User: The target is Retrotransposon gag domain-containing protein, from Penicillium: MGDVTKEIFVSYTVFKKKLEQTFGDIDAARTAERRLNRLRQTGSASVYAAEFQQIISHLDFDDDTYIWLFERGLKEDVKDELIRVDRPDELHKIIELAVKFDNRLYKRKLQRRELRQGGSR

The starting nanobody, numbered sequentially, is: DVQLQESGGGSVQAGGSLTLSCTASGLNFIFYTMGWYRQAPGKERELIATIRAHRAPKYKDSVQGRFIITRDNTGDNTKSTVTLQMNRLKPEDTAVYYCNTRSMTFGEETWGQGTRVTVSS

Predicted starting complex, target first:
């Protein structure tokens, strides 16, 4: 290979590697968008929040967009509790509140079940 | 892939109204900014209105208060209808109107084929 040919080949190789890295990031972001669109709280808000945070690590949206997406996926009873308070404008604070409310609701559910089963105390 | 279909163009007298519609398919439209552009003969294409899933619409000053953009996403957001209600039309509103989508993540755009609006004095 002549010097000019080596320079062209090396430049092409670097360009190709950068293109593959960029394409991989686009694919990861598109996959994250699909996962996020489908993501719903089916169990605890803590588990939902952990998965939400993992997914958004591939995205670059602003906090108000993330808050909207996060609240959209919560169970209705947790959403209802969030409506009743002054809402923070930061995602991590919204997540903290959602987990707290979900835990409170779960404890109330267990207490009601114990009372209905007629358990003596 | 994204497919956009505009409709609702036509001729109207000054002071009249028209409603443009854009049906979009093939995307998770909660992750896209939707908009309307227009291009008058001999002029550059200009942005006139944008809308995102969770924010108030934005308008070019020359159409503020006369035009109303709305967006209706159904199902899992893979279909979306964007509407532009154009009121108190003026001859200077005569143009080809284009529906547009812009990715919030990477900024890539898709354009409709356009629909012609003619406003007679």
């Amino acid at each position: 290979m002549g010097d000019v040919t080596k320079e062209i080949f090396v430049s092409y190789t670097v360009f190709k590697k950068k293109l593959e890295q960029t394409f991989g990031d686009i694919d990861a972001a598109r996959t994250a968008e699909r996962r996020l669109n489908r993501l719903r709280q089916t169990g605890s808000a803590s588990v939902y929040a952990a998965e939400f945070q993992q997914i958004i690590s591939h995205l670059d949206f602003d906090d108000d967009t993330y808050i909207w997406l996060f609240e959209r996926g919560l169970k209705e009873d947790v959403k209802d509790e969030l409506i009743r308070v002054d809402r923070p404008d930061e995602l991590h604070k919204i997540i903290e509140l959602a987990v707290k409310f979900d835990n409170r609701l779960y404890k109330r559910k267990l207490q009601r079940r114990e009372l209905r089963q007629g358990g003596s105390r | 892939d994204v497919q956009l279909q505009e409709s609702g163009g036509g001729s109207v007298q000054a002071g009249g109204s028209l409603t443009l519609s854009c049906t979009a398919s093939g995307l998770n439209f909660i992750f896209y900014t939707m908009g309307w552009y227009r291009q008058a003969p001999g002029k550059e294409r200009e942005l006139i209105a944008t809308i995102r899933a969770h924010r108030a619409p934005k308008y070019k000053d020359s159409v503020q208060g006369r035009f109303i953009i709305t967006r209706d996403n159904t199902g899992d957001n893979t279909k979306s209808t964007v509407t532009l209600q154009m009121n108190r039309l003026k001859p200077e509103d005569t143009a080809v109107y284009y529906c547009n989508t812009r990715s919030m993540t990477f900024g890539e755009e898709t354009w409709g084929q356009g629909t012609r609006v003619t406003v007679s004095s």

Model: All structures and outcomes here are computed, so each verdict reflects a modelled interface rather than a measurement.

User: If I introduce T33→V/A53→I into the nanobody, does predicted binding go down?

Model: No, it is predicted to go up, and this mutant becomes the reference. In CDR2, A53 rests against target W68, while the larger I53 also reaches L69, plausibly filling that hydrophobic patch better. Binder position 33 makes no steady contact either way, and binder H54 loses its contacts with T65. Isoleucine is the likelier contributor, though neither mutation is tested alone.

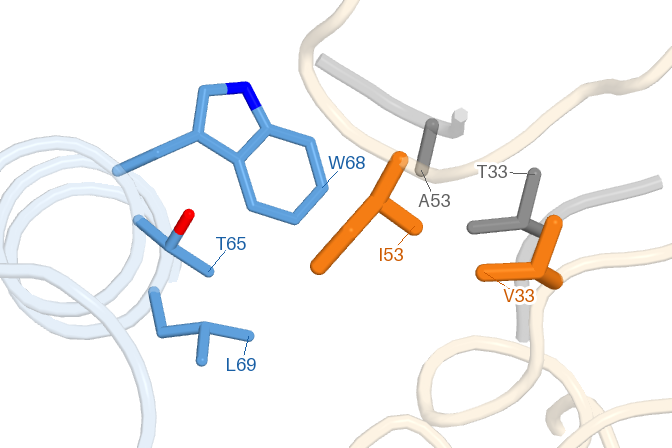
A53→I and T33→V near target T65, W68 and L69, with old side chains gray, new ones orange and target residues blue. Each close-up shows one of several predicted models, with close polar atoms joined by dashes; some don't hold up in repeat predictions, and the text doesn't count them.

User: Is F31→H/E108→D predicted to bind less well than the reference?

Model: Yes, far weaker binding is predicted, with no reliable pose. In the reference, F31 in CDR1 nestles among target E33, L36, N37, F61 and L69, and E108 in CDR3 forms a salt bridge with R30. Polar histidine may suit that largely hydrophobic pocket poorly, and aspartate has less reach, but their effects can't be separated.

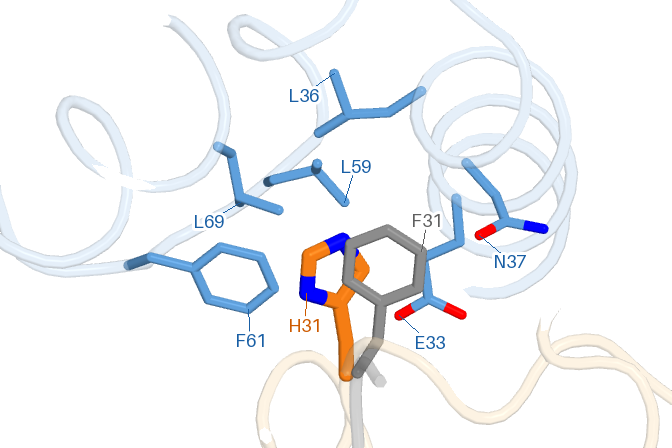
F31→H laid onto the reference pose, beside target E33, L36, N37, L59, F61 and L69.

User: I only have budget for mutants that improve predicted binding. Does S103→R/T105→L qualify?

Model: It doesn't; predicted binding goes down. In CDR3, S103 only grazes target R30, whereas R103 forms salt bridges with E33 and D60 and lies against F61. L105 trades threonine's hydrogen bond to E33 for packing on F61. Elsewhere, binder Y32 and H54 lose hydrogen bonds to R30 and D64, and binder F106 leaves I26. The bulkier pair may gain contacts by displacing existing ones.

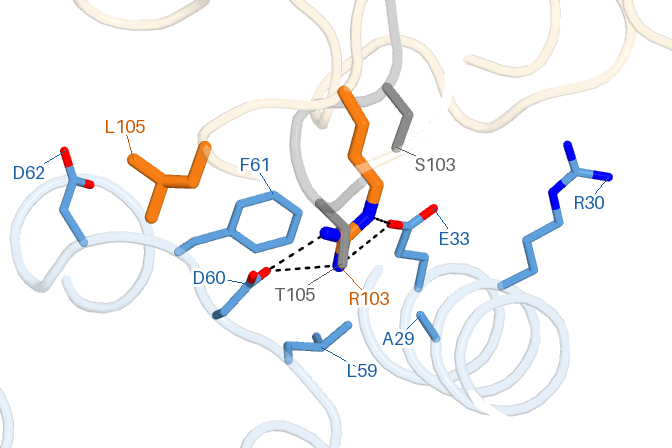
S103→R and T105→L with target A29, R30, E33, L59, D60, F61 and D62.

User: So if I introduce F31→I/R55→K, does modelled binding go down?

Model: Yes, it is predicted to drop sharply, and the model cannot place the nanobody confidently. Isoleucine keeps position 31 hydrophobic but lacks the broad, flat ring. Lysine keeps the charge of R55, which bridges target D62 and D64 from CDR2, but offers fewer hydrogen-bond donors. Either change could be responsible.

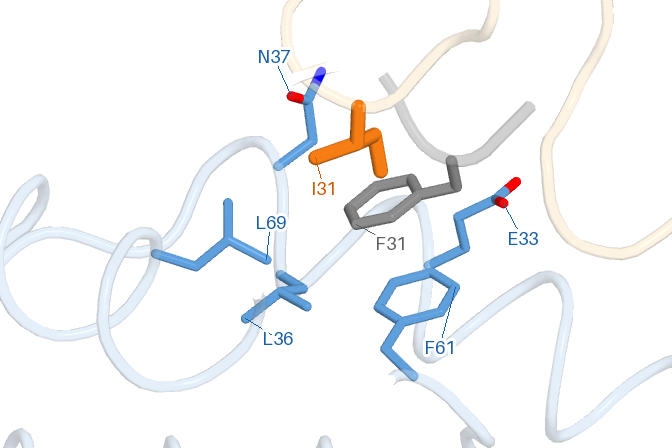
F31→I among target E33, L36, N37, F61 and L69.

User: Would N28→S/H54→N/M104→N be expected to bind less well than the reference?

Model: Yes, much weaker binding is expected, without a dependable pose. In the reference, N28 hydrogen-bonds to target N37, H54 lies against D64 and W68, and M104 packs against F61. Smaller polar replacements probably give up reach and buried surface across all three loops.

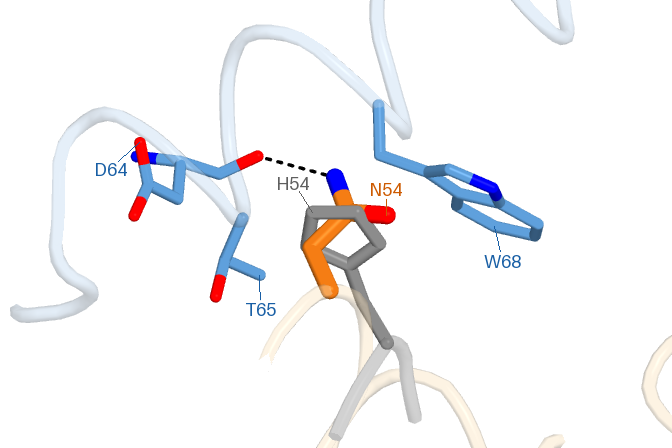
H54→N beside target D64, T65 and W68.

User: Does R52→G/E108→Q earn a place in my budget?

Model: It doesn't; computed binding falls. G52 cannot make arginine's hydrogen bond to target T65, and neutral Q108 loses the salt bridge to R30. Binder H54 and R55 also lose bonds to D64, and Y32 its bond to R30. Glycine may loosen CDR2, although the second mutation clouds that reading.

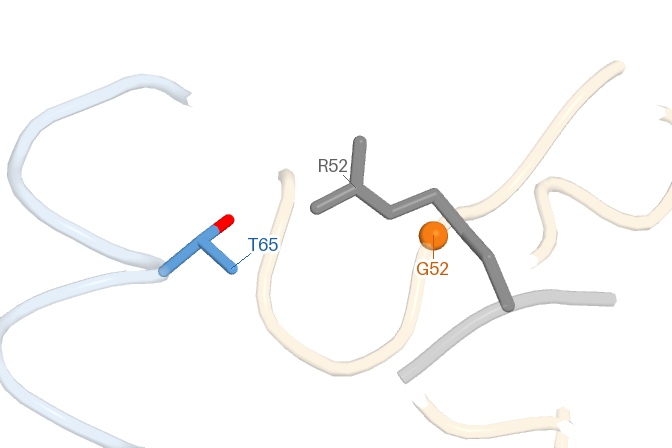
R52→G beside target T65.

User: If I introduce I53→Y alone, does predicted binding go down?

Model: Yes, the prediction drops steeply, and no convincing pose remains. I53 fits against target W68 and L69, so tyrosine's long ring and polar hydroxyl probably exceed what that patch accommodates. Here the loss belongs to a single mutation.

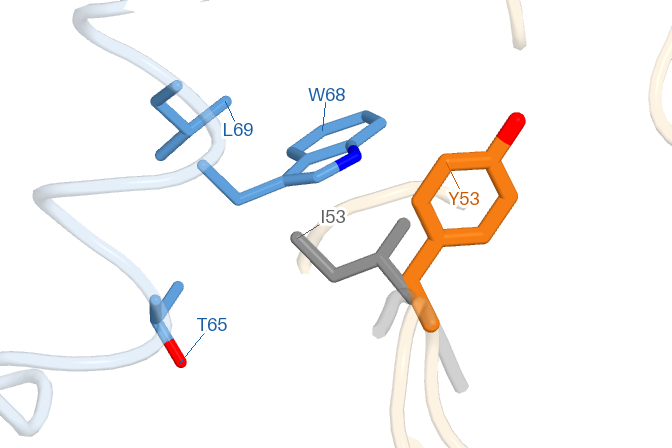
I53→Y near target T65, W68 and L69.

User: Is weaker binding predicted for F31→Q/F106→M?

Model: Yes, far weaker binding is predicted, and the placement is uncertain. Glutamine puts a polar amide where F31 meets target L36, F61 and L69. Methionine replaces the CDR3 ring lying against target D25, I26 and A29. Losing two rigid packing surfaces together could explain it.

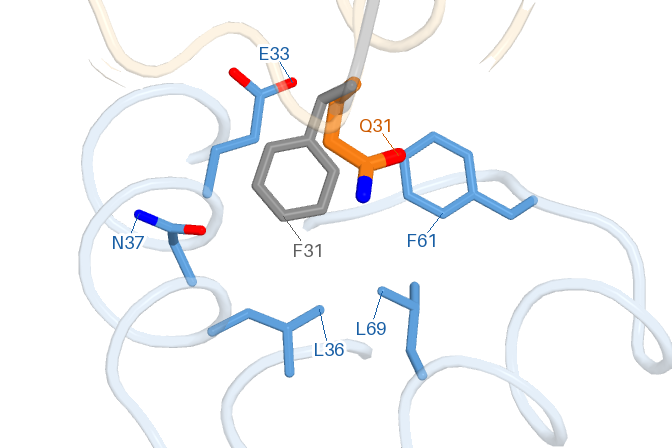
F31→Q laid onto the reference pose, with target E33, L36, N37, F61 and L69.

User: Is Y32→D/R52→S/E108→S worth funding for better predicted binding?

Model: It isn't; predicted binding falls a long way, with no trustworthy pose. In the reference, Y32 and E108 both engage target R30, while R52 hydrogen-bonds to T65. All three replacements are shorter and may not reach those partners.

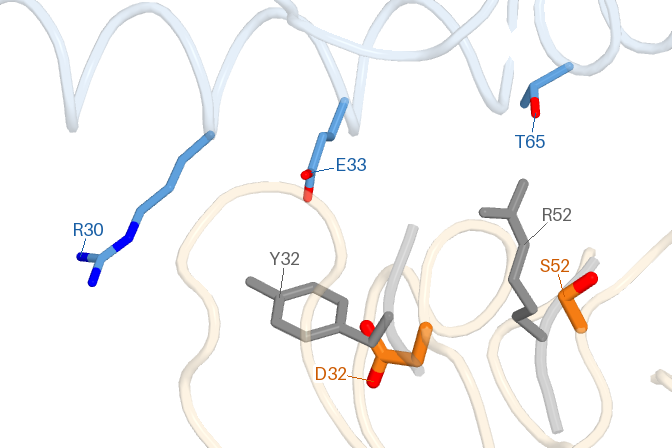
Y32→D and R52→S with target R30, E33 and T65.

User: So if I introduce A56→P/K58→E/E108→T, does computed binding go down?

Model: No, it is predicted to rise, making this the new reference. Positions 56 and 58 in CDR2 have no steady target contact before or after. T108 gives up the salt bridge to target R30, and Y32 loses its hydrogen bond there, while binder I30 gains packing against R72. Proline might stiffen the loop, but the contacts don't readily explain the gain. The R30 salt bridge is dispensable in this combination.

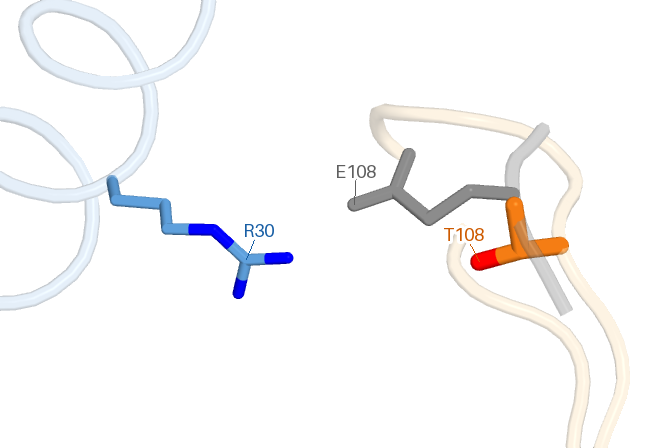
E108→T beside target R30.

User: Would I30→L/F31→L/T105→I be expected to bind less well than this reference?

Model: Yes, much weaker binding is expected. Binder residue 30 shifts from target W68 and R72 to N37. L31 keeps F61 and L69 but loses E33 and L36. I105 packs against E33, L59 and F61 in place of hydrogen-bonding to E33, and framework D76 loses its backbone hydrogen bond to N37. Hydrophobicity alone seems insufficient without the matching shape.

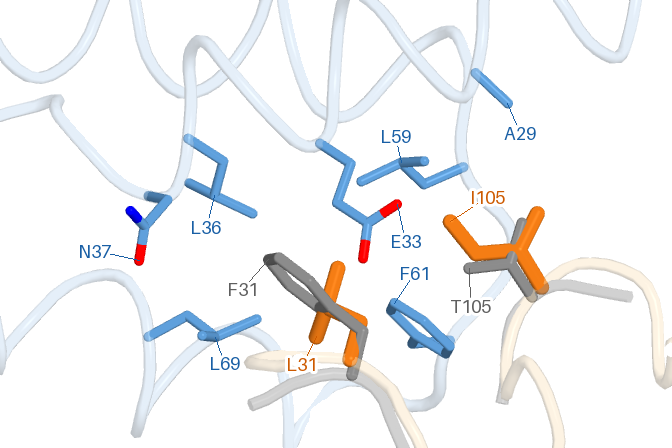
F31→L and T105→I with target A29, E33, L36, N37, L59, F61 and L69.

User: On my improvements-only budget, does I30→D qualify?

Model: It doesn't; modelled binding goes down. D30 forms a salt bridge with target R72 but abandons isoleucine's packing against W68 and R72, and the hydrogen bond from binder D76 to N37 disappears. The charge pair apparently fails to repay the lost nonpolar contact.

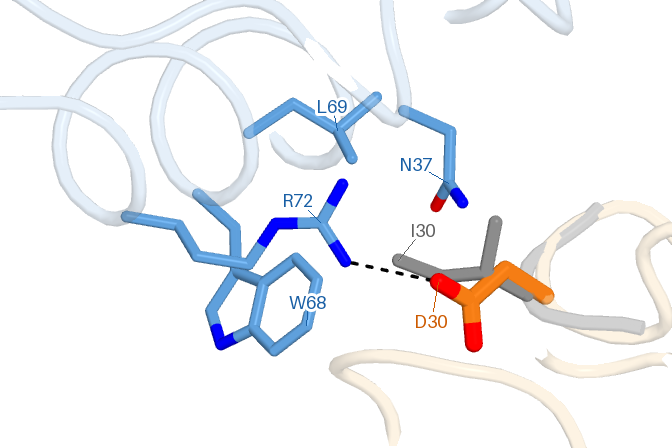
I30→D near target N37, W68, L69 and R72.

User: If I introduce I53→Y/H54→Y/M104→V, does modelled binding go down?

Model: Yes, it drops heavily in the prediction, leaving no settled pose. Two tyrosines may crowd target W68, where I53 and H54 sit, and valine may fall short of methionine's partner, F61. I53→Y is already very damaging alone, so this says little about the other two.

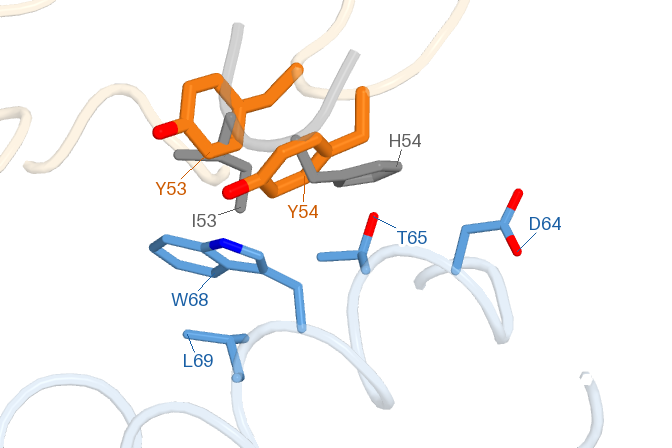
H54→Y and I53→Y with target D64, T65, W68 and L69.

User: Is H54→F/R55→K predicted to bind less well than the reference?

Model: Yes, far weaker binding is predicted. Yet F54 still packs against target D64 and W68, and K55 still bridges D62 and D64. Only binder I30's contact with R72 disappears, which hardly explains so large a loss. Histidine's polar ring and arginine's forked tip may suit this acidic patch better.

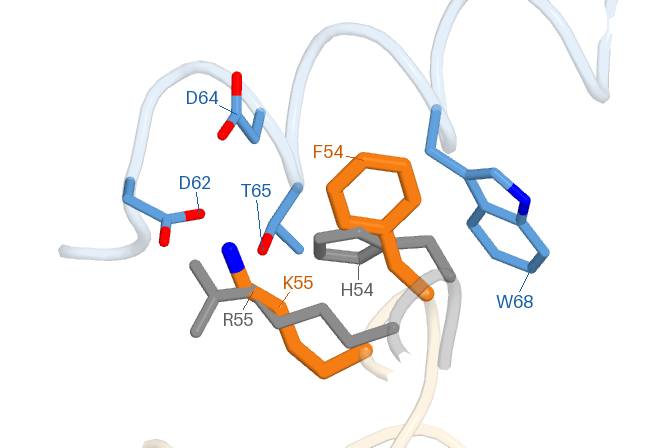
H54→F and R55→K with target D62, D64, T65 and W68.

User: Does F29→L qualify for the budget?

Model: It qualifies; predicted binding goes up, and it becomes the reference. Neither residue at this CDR1 position steadily touches the target. Nearby, F31 gains contact with target N37, while I30 leaves R72 and D76 loses its hydrogen bond to N37. The effect looks indirect, perhaps letting the loop seat F31 better.

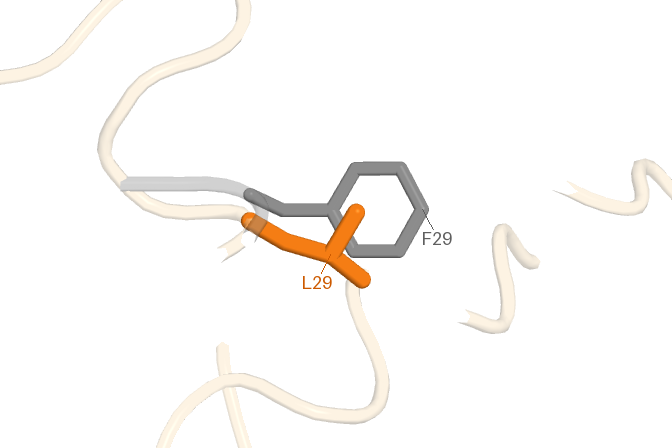
F29→L, with no target residue close enough to be drawn.

User: So if I introduce F31→M/S103→A/F106→W, does computed binding go down?

Model: Yes, a large drop is predicted, with no credible pose. Flexible methionine may fill the F31 pocket poorly, and tryptophan may be too large where F106 meets target I26, A29 and R30. S103 only brushes E33, making alanine a less obvious suspect.

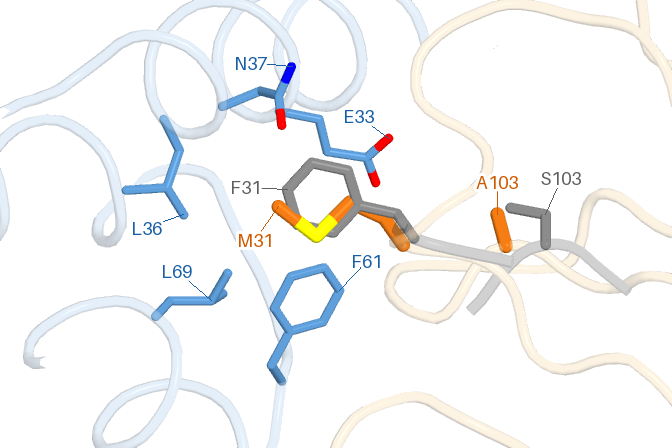
F31→M and S103→A with target E33, L36, N37, F61 and L69.

User: Is weaker binding expected from I53→V/S103→H?

Model: Yes, far weaker binding is expected, and the pose is unresolved. Valine shortens the side chain against target W68, while histidine adds bulk where serine just skims E33. Underfilling one site or crowding the other could account for it.

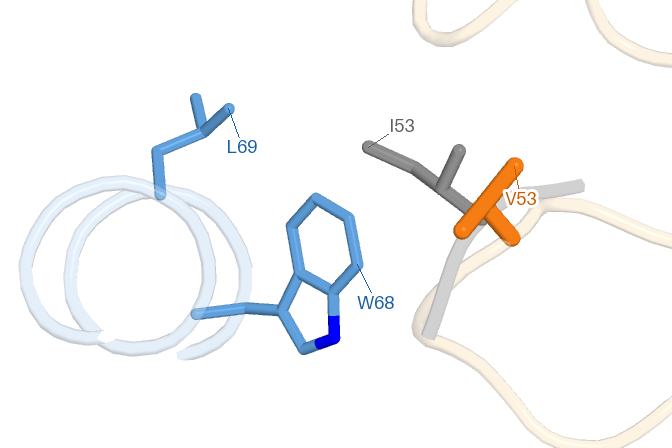
I53→V beside target W68 and L69.

User: Which design comes out best overall?

Model: The one carrying F29→L/T33→V/A53→I/A56→P/K58→E/E108→T. It is predicted to bind far better than the start, with a moderately confident interface: DVQLQESGGGSVQAGGSLTLSCTASGLNLIFYVMGWYRQAPGKERELIATIRIHRPPEYKDSVQGRFIITRDNTGDNTKSTVTLQMNRLKPEDTAVYYCNTRSMTFGTETWGQGTRVTVSS

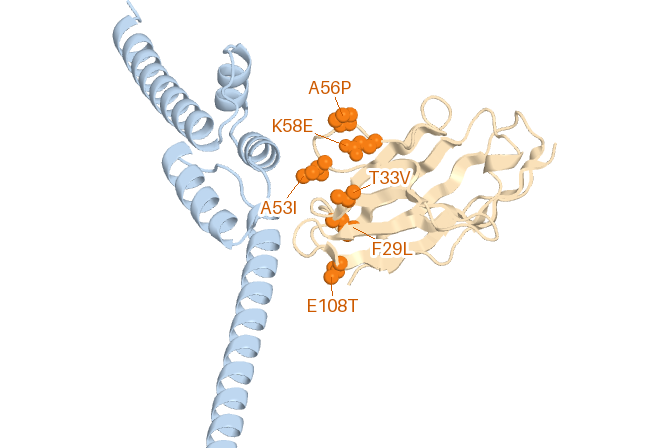
The final complex, with the target pale blue, the binder pale orange and side chains that differ from the start as orange spheres.

User: What does this target want from a binder?

Model: The predictions favor phenylalanine at binder position 31, among target E33, L36, N37, F61 and L69. Every replacement fares far worse, though always alongside other mutations. They also favor a medium-sized hydrophobic residue, I53, against W68, with nonpolar F106 on I26, A29 and R30, and M104 on F61.

Around that packing, the favored design keeps binder H54 against D64 and W68, R55 bridging D62 and D64, and hydrogen bonds from R52 to T65, T105 to E33, and N28 and N77 to N37. Binder positions away from the target, such as 29, offer room to improve.

The predictions argue against tyrosine at binder position 53, aspartate at 30 and, less certainly, bulk at 103. New salt bridges are no guarantee: both mutants that add them lose existing contacts and are predicted to bind less well.